# Minibinder variants against a HEPN domain-containing protein

The target is a HEPN domain-containing protein: MRKLGFLNKLHREGTIRIVEPSVQVQEAYRKKSESYLASAKILFENGRLEETVSMAYYSMYYMVLPLLFATGIKCENHSGAMILLKSLYGIDNARIAAAKRDRIDKQYYVDFAITAEDVRDSIEEAEAFCADLFDYMERLHQGDISRLREEATRLLEGPPG

The starting minibinder: GIGDIYELAYQGRYREALELAEEAYENGDYPAEDMARALRAALDYSEEDAANGRDSPESREVRKRLYVLYVRATYFPNN

Structure prediction before any mutation:
């Protein structure tokens, strides 16, 4: 319930908006997600482990954006996008939330141990998460999109539920 | 050859296409561009089947694995 109130706040502020669905924008963000995975692997191969974790997270975040645009939602807040993933689409957001925390922990805390094995796991988790979202988007029909847009309006404009 | 991946995918045998593609990718059997095109085709056929009501938990799992391999072949060629 508090999370839905946060969505209402973001909507009132203009951080989340209902817009025209756009296949072109969806495709652009999907390609950007794929590019972030490429960057993660290049950085990993060059021993840049902290940077790899960040790029793996960004690949996941940039795959959520295509799903939002497929249903005509623009969201400029990372936490808002994660809440929408769960509350609107019913997709578990624990994996991307964990990746976001991991990025922060490894970026800002010098005493945090980073191993190549942990970082490789981060890349693989990002790949799996992106594939799950890809599959979800490929199964959306026009009727699903219409239903999701109506539900989004209720979530964003309704009282905290 | 690479044509076997296409033929299996065209016949709707996506798990077999995936397994052949996974082995070919690991071994570096084909140029990355050829691998990426074959995997994109398999994804397209599988998506068309799903749009026509031929979708199952197994076919979804295979499609996810095809997508992962497609991205790898596109950006991290093993040949």
């Amino acid at each position: 319930m508090r999370k839905l109130g946060f969505l209402n706040k973001l909507h009132r502020e203009g951080t989340i908006r209902i817009v025209e669905p756009s296949v072109q924008v969806q495709e652009a963000y999907r390609k950007k997600s794929e590019s972030y995975l490429a960057s993660a692997k290049i950085l990993f191969e060059n021993g840049r482990l902290e940077e790899t974790v960040s790029m793996a997270y960004y690949s996941m975040y940039y795959m959520v954006l295509p799903l939002l645009f497929a249903t005509g939602i623009k969201c400029e807040n990372h936490s808002g996008a994660m809440i929408l993933l769960k509350s609107l689409y019913g997709i578990d957001n624990a994996r991307i939330a964990a990746a976001k925390r991991d990025r922060i922990d490894k970026q800002y805390y010098v005493d945090f141990a980073i191993t190549a094995e942990d970082v490789r796991d981060s890349i693989e988790e990002a790949e799996a998460f992106c594939a799950d979202l890809f599959d979800y988007m490929e199964r959306l029909h026009q009727g699903d999109i219409s239903r999701l847009r109506e539900e989004a309006t209720r979530l964003l404009e309704g009282p905290p539920g | 050859g690479i044509g076997d991946i296409y033929e299996l995918a065209y016949q709707g045998r996506y798990r077999e296409a995936l397994e052949l593609a996974e082995e070919a990718y690991e071994n570096g059997d084909y140029p990355a561009e050829d691998m990426a095109r074959a995997l994109r085709a398999a994804l397209d056929y599988s998506e068309e089947d799903a749009a026509n009501g031929r979708d199952s938990p197994e076919s979804r799992e295979v499609r996810k694995r095809l997508y992962v391999l497609y991205v790898r072949a596109t950006y991290f060629p093993n040949n």

All structures and binding outcomes here are computed predictions, not measurements.

Round 1. R72Y, in the binder's fourth helix, gives higher predicted affinity and becomes the running best. The starting design has no reliable placement on the target, whereas Y72 now lies against target L37, A38, K41 and E127 and hydrogen-bonds to E127. Tyrosine plausibly suits this mixed patch by offering a ring to the nonpolar surfaces and a hydroxyl to the carboxylate.

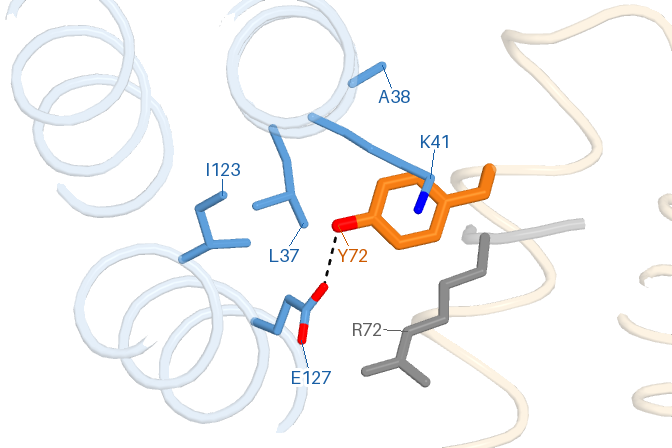
R72Y near target L37, A38, K41 and E127, with the old side chain gray, the new one orange and target residues blue. The close-ups each come from a single predicted structure, whose polar contacts are dashed; only those that persist from model to model count as bonds in the text.

Round 2. With V71Y/F76I, predicted affinity is much lower. In the running best, V71 on helix 4 touches target E34, and F76 in the following loop covers target A38, K41 and I42. The variant cannot be placed reliably, and this round alone cannot separate the effect of a larger residue at 71 from that of losing the ring at 76.

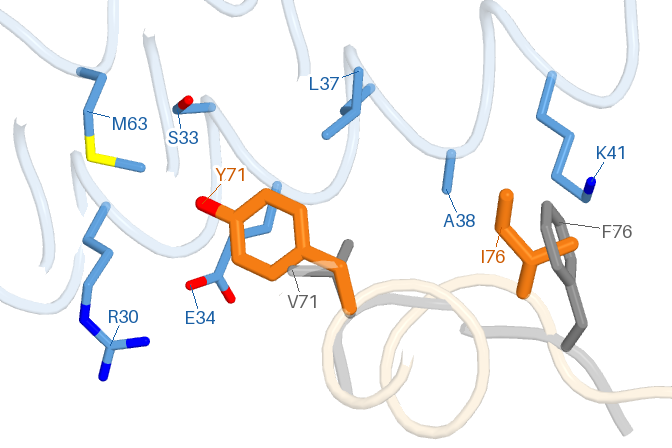
V71Y/F76I overlaid on the earlier pose, near target E34, L37, A38 and K41.

Round 3. R63H, on helix 4, sharply lowers predicted affinity. Binder R63 forms a salt bridge with target D135 but also sits near the positive target R139, so its charge brings both attraction and repulsion. The histidine variant yields no dependable complex, and the contacts do not establish why the cost is so large.

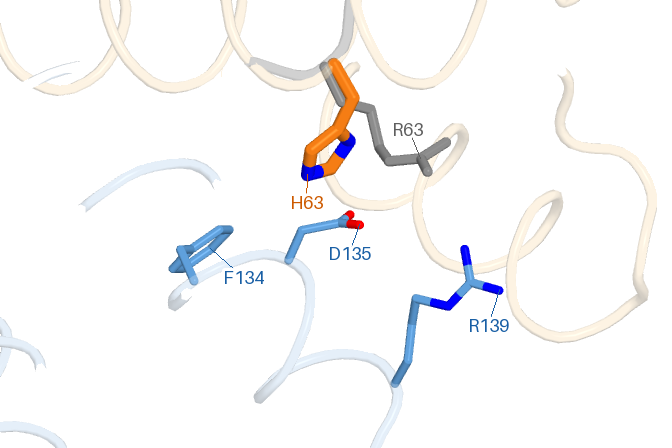
R63H superimposed on the earlier pose, beside target F134, D135 and R139.

Round 4. V71A leaves predicted affinity far lower. Valine rests against target E34, and trimming it to a methyl group leaves the binding mode uncertain. Since alanine generally favors helices, lost packing is a likelier cause than a weakened helix.

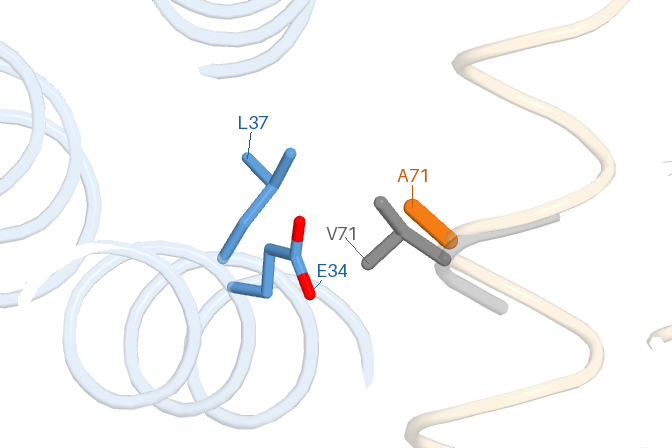
V71A laid onto the earlier pose, with target E34 and L37.

Round 5. F76Y makes predicted affinity much higher and is carried forward. The ring stays on target K41 and I42, gives up A38, and gains packing and a hydrogen bond with E45. Nearby, binder Y67 gains target M63, binder V71 gains target L37, and binder Y75 trades a hydrogen bond to the target's K31 backbone for one to E34. The added hydroxyl seems to anchor the loop and improve the seating of helix 4.

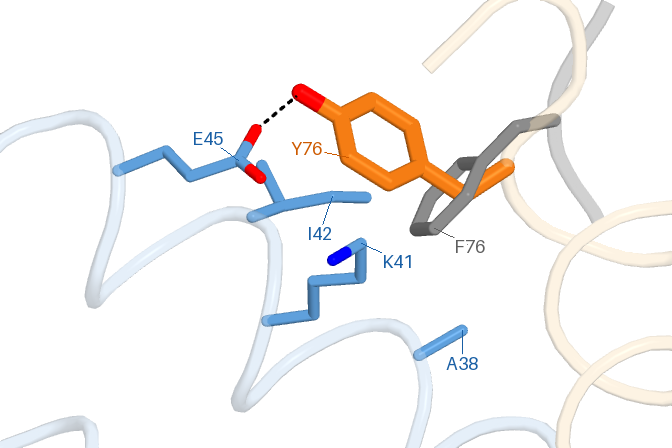
F76Y beside target A38, K41, I42 and E45.

Round 6. After Y67R, predicted affinity is far lower. Y67, on helix 4, hydrogen-bonds to target E34 and nestles against target M63, C130, A131 and F134. Arginine could in principle pair with E34, but no convincing complex emerges. Its charge probably fits poorly in such a hydrophobic site.

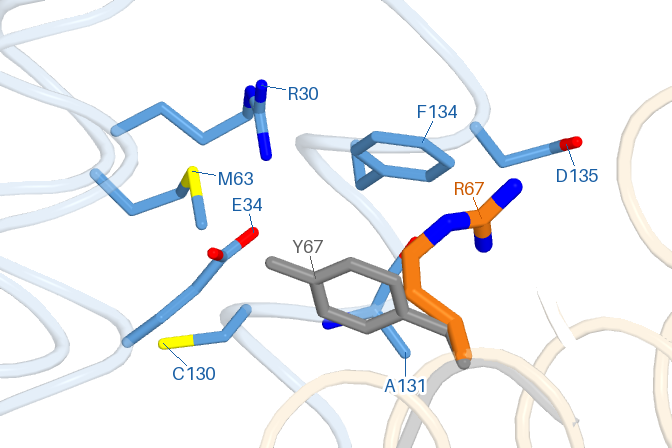
Y67R overlaid on the earlier pose, among target E34, M63, C130, A131 and F134.

Round 7. Y25E/Y75N brings much lower predicted affinity, with no reliable docking. Binder Y25, on helix 2, only grazes target K41, while Y75, on helix 4, covers target E34, S35 and A38 and hydrogen-bonds to E34. Losing Y75 is therefore the likelier cause, although neither mutation is tested alone.

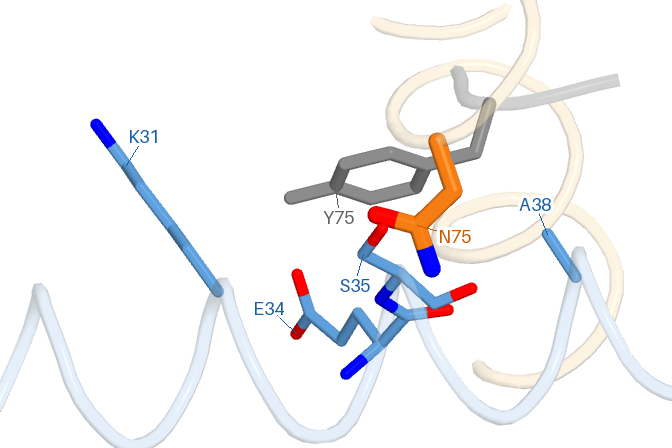
Y75N superimposed on the earlier pose, near target K31, E34, S35 and A38.

Round 8. E47Y, on helix 3, raises predicted affinity and joins the running best. The glutamate touches target E138 and puts a negative charge near target D135. Tyrosine instead hydrogen-bonds to D135 and lies against F134, D135 and E138, probably replacing repulsion with useful contact. Elsewhere, binder K64 settles onto target D132 and D135, although binder R60 approaches the like-charged target R139 and binder Y67 loses target C130.

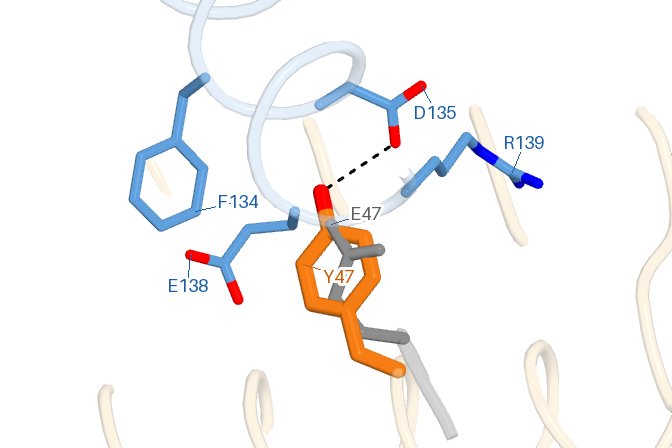
E47Y with target F134, D135, E138 and R139.

Round 9. For Y72T, predicted affinity is much lower. Threonine hydrogen-bonds to target K41 but gives up the ring's packing and the bond to target E127, while binder V71 loses target L37. A new hydrogen bond apparently cannot make up for leaving this patch uncovered.

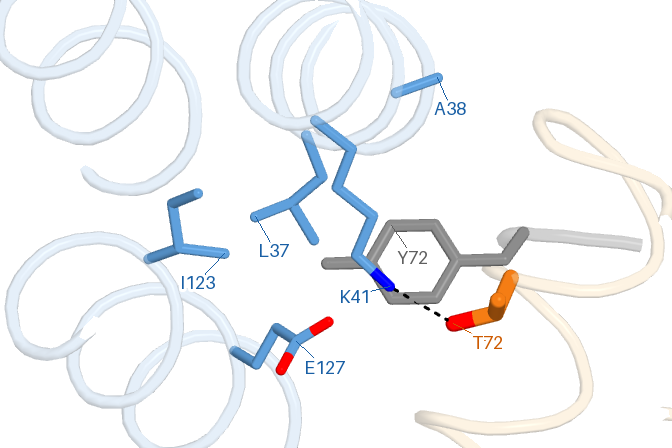
Y72T facing target L37, A38, K41 and E127.

Round 10. A50F/R60K leaves predicted affinity about the same and is not kept. On helix 3, F50 leans on target R139, which alanine hardly reaches. On helix 4, K60 avoids that residue's charge and just brushes target D135. However, binder D55 loses its salt bridge to R139 and binder K64 loses its packing against D135, so gains and losses may cancel.

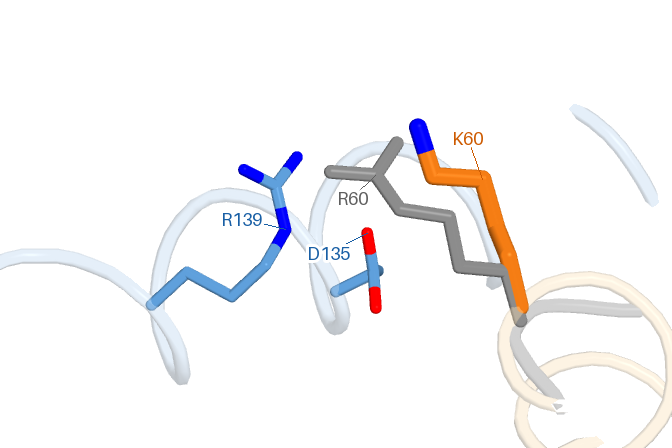
R60K near target D135 and R139.

Round 11. With Y70K, predicted affinity hardly changes, and the running best stands. Y70, on helix 4, only skims target R30 and E34. Lysine brings a positive charge near R30, while binder R40 loses its own unfavorable approach to R30 and binder K64 no longer packs against target D135. This tyrosine appears to be peripheral, unlike its neighbors at 67 and 72.

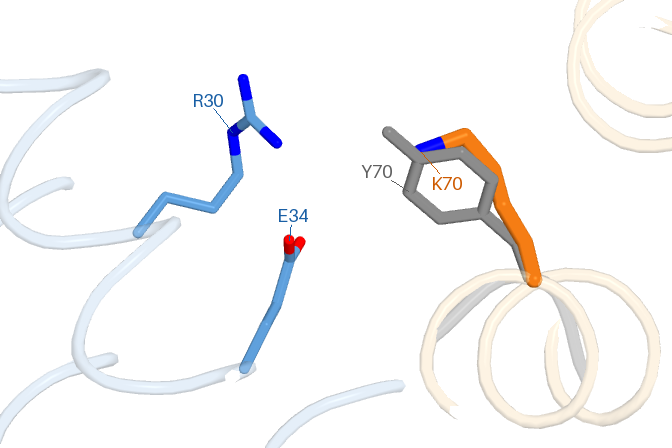
Y70K beside target R30 and E34.

Round 12. V71M/Y72N sends predicted affinity much lower. Methionine preserves valine's contacts with target E34 and L37, but asparagine exchanges all of Y72's interactions for a hydrogen bond to target K41. The resemblance to Y72T points to position 72, without showing that methionine is harmless.

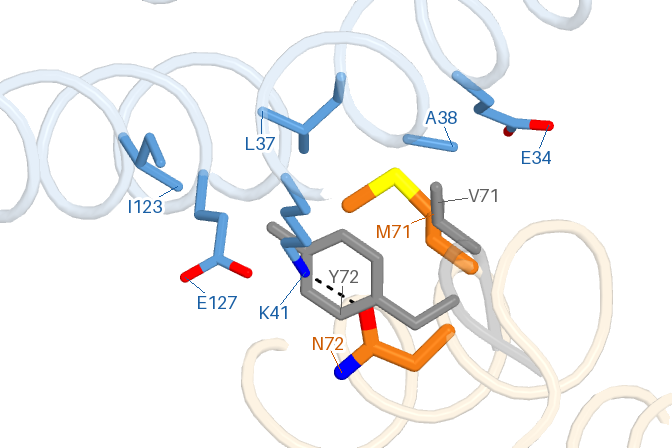
V71M/Y72N among target E34, L37, A38, K41 and E127.

Round 13. R60K alone has essentially no effect on predicted affinity and is set aside. Lysine, like arginine, sits close to target R139 here, so the swap presumably leaves the local electrostatics much as they are.

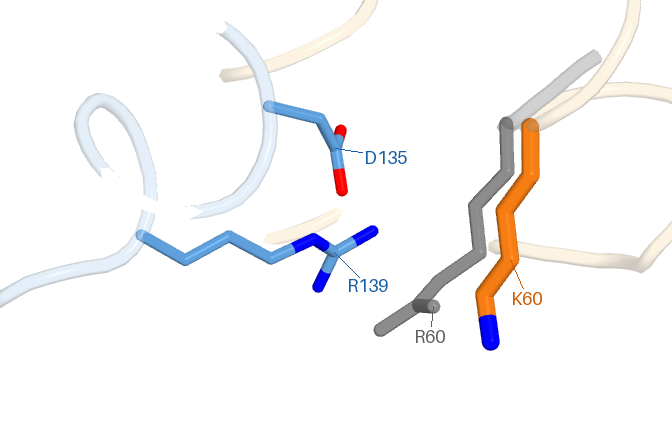
R60K with target D135 and R139.

Round 14. Y72R restores the starting residue, and predicted affinity is lower. Arginine forms a salt bridge with target E127 but lies near the positive target K41 and lacks the ring's packing. Binder D55, V71 and Y75 also lose their respective interactions with target R139, L37 and S35. The salt bridge may explain why arginine costs less than threonine.

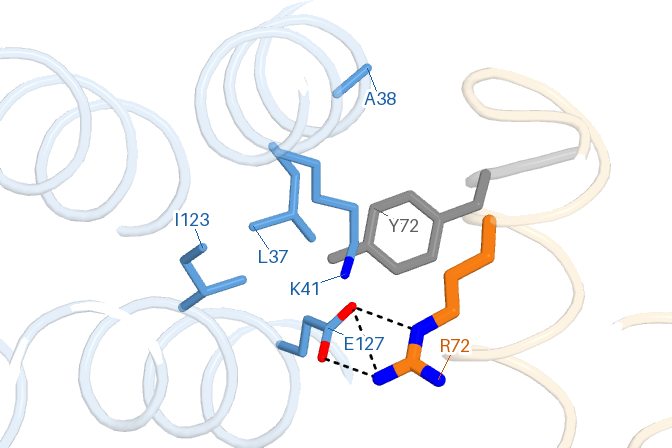
Y72R near target L37, A38, K41 and E127.

Round 15. Under R63Y/Y67R, predicted affinity is far lower and the binder has no trustworthy placement. The pair removes both the arginine that pairs with target D135 and the ring that sits on target M63, A131 and F134. Y67R is already very costly alone in round 6, so little can be concluded about R63Y.

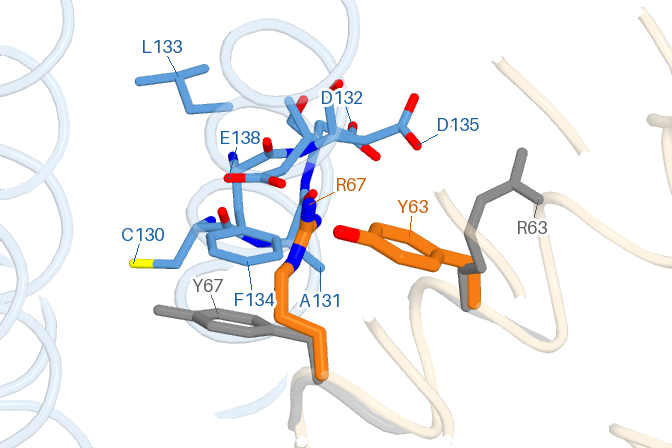
R63Y/Y67R laid onto the earlier pose, near target A131, F134, D135 and E138.

Round 16. V71Y results in much lower predicted affinity. Valine fits against target E34 and L37, whereas the tyrosine variant finds no convincing fit, perhaps because its ring is too bulky. Together with V71A, this suggests a space sized for a medium side chain. This mutation could also account for round 2 by itself.

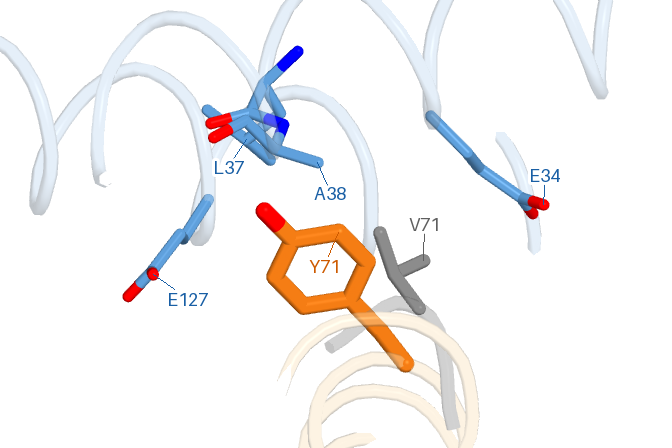
V71Y beside target E34, L37, A38 and E127.

Round 17. Y67V lowers predicted affinity by a wide margin. Valine still touches target A131 and F134 but loses target M63 and the packing and hydrogen bond with E34. Binder Y47 also slips off F134. Read alongside Y67R, this implies that the site needs reach and a nonpolar ring, probably helped by a polar tip.

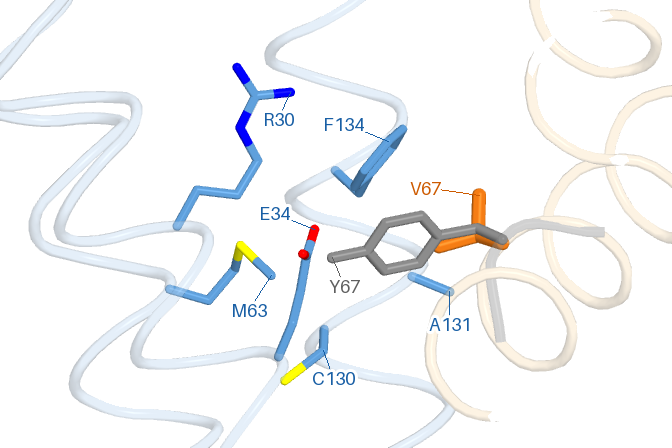
Y67V among target E34, M63, A131 and F134.

Round 18. With R63N/N78K, predicted affinity is higher, and both mutations are kept. Binder N63 only brushes target R139, removing a repulsion there, and binder R60 takes over the salt bridge to target D135. In the terminal loop, K78 forms a salt bridge with target E45, where asparagine has no steady partner. Either mutation could supply the gain, but arginine at 63 is evidently dispensable in this setting, despite round 3.

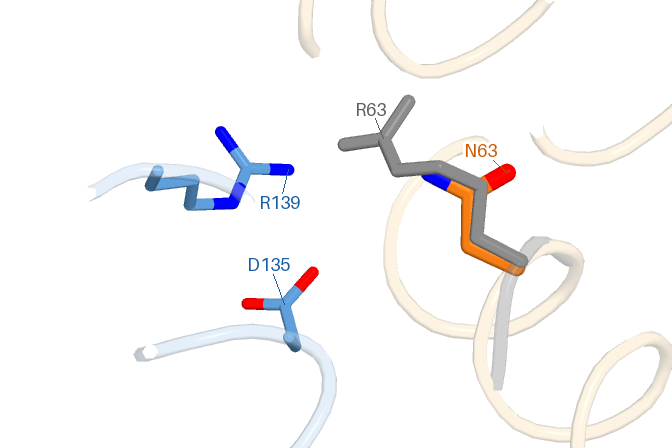
R63N near target D135 and R139.

The best design overall carries E47Y/R63N/R72Y/F76Y/N78K, with a confidently modelled interface and much higher predicted affinity than the start: GIGDIYELAYQGRYREALELAEEAYENGDYPAEDMARALRAALDYSYEDAANGRDSPESREVNKRLYVLYVYATYYPKN

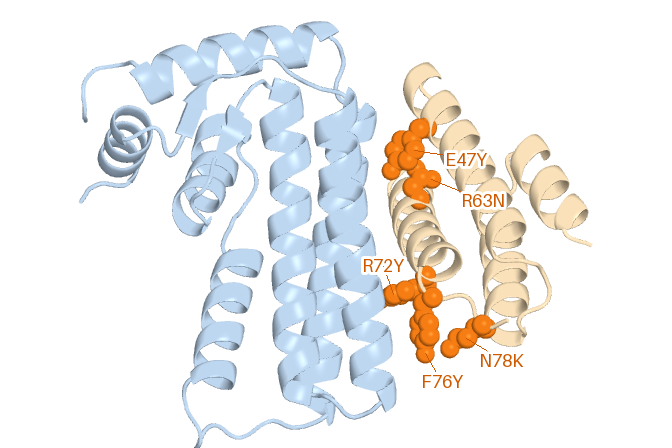
The whole final complex, with the target pale blue, the binder pale orange and side chains that differ from the start as orange spheres.

Against this target, the predictions favor tyrosines that combine packing with a hydrogen bond to an acidic residue. Binder Y67 spans target M63, A131 and F134 and bonds to E34. Binder Y72 covers target L37, A38 and K41 and bonds to E127. Binder Y76 lies on target K41 and I42 and bonds to E45, while binder Y47 meets target F134 and bonds to D135. Binder Y75 follows the same pattern at target E34, though its contribution is not isolated. Among these rings, position 71 does best with a compact valine.

Around that core, the favored design pairs binder R40, D55, R60, K64 and K78 with target E138, R139, D135, D132 and E45, respectively, and has a neutral asparagine at 63. Binder positions 60 and 70 tolerate lysine. The predictions argue against short or positively charged replacements at 67 and 72, alanine or tyrosine at 71, histidine at 63, and glutamate at 47 beside the target's acidic patch.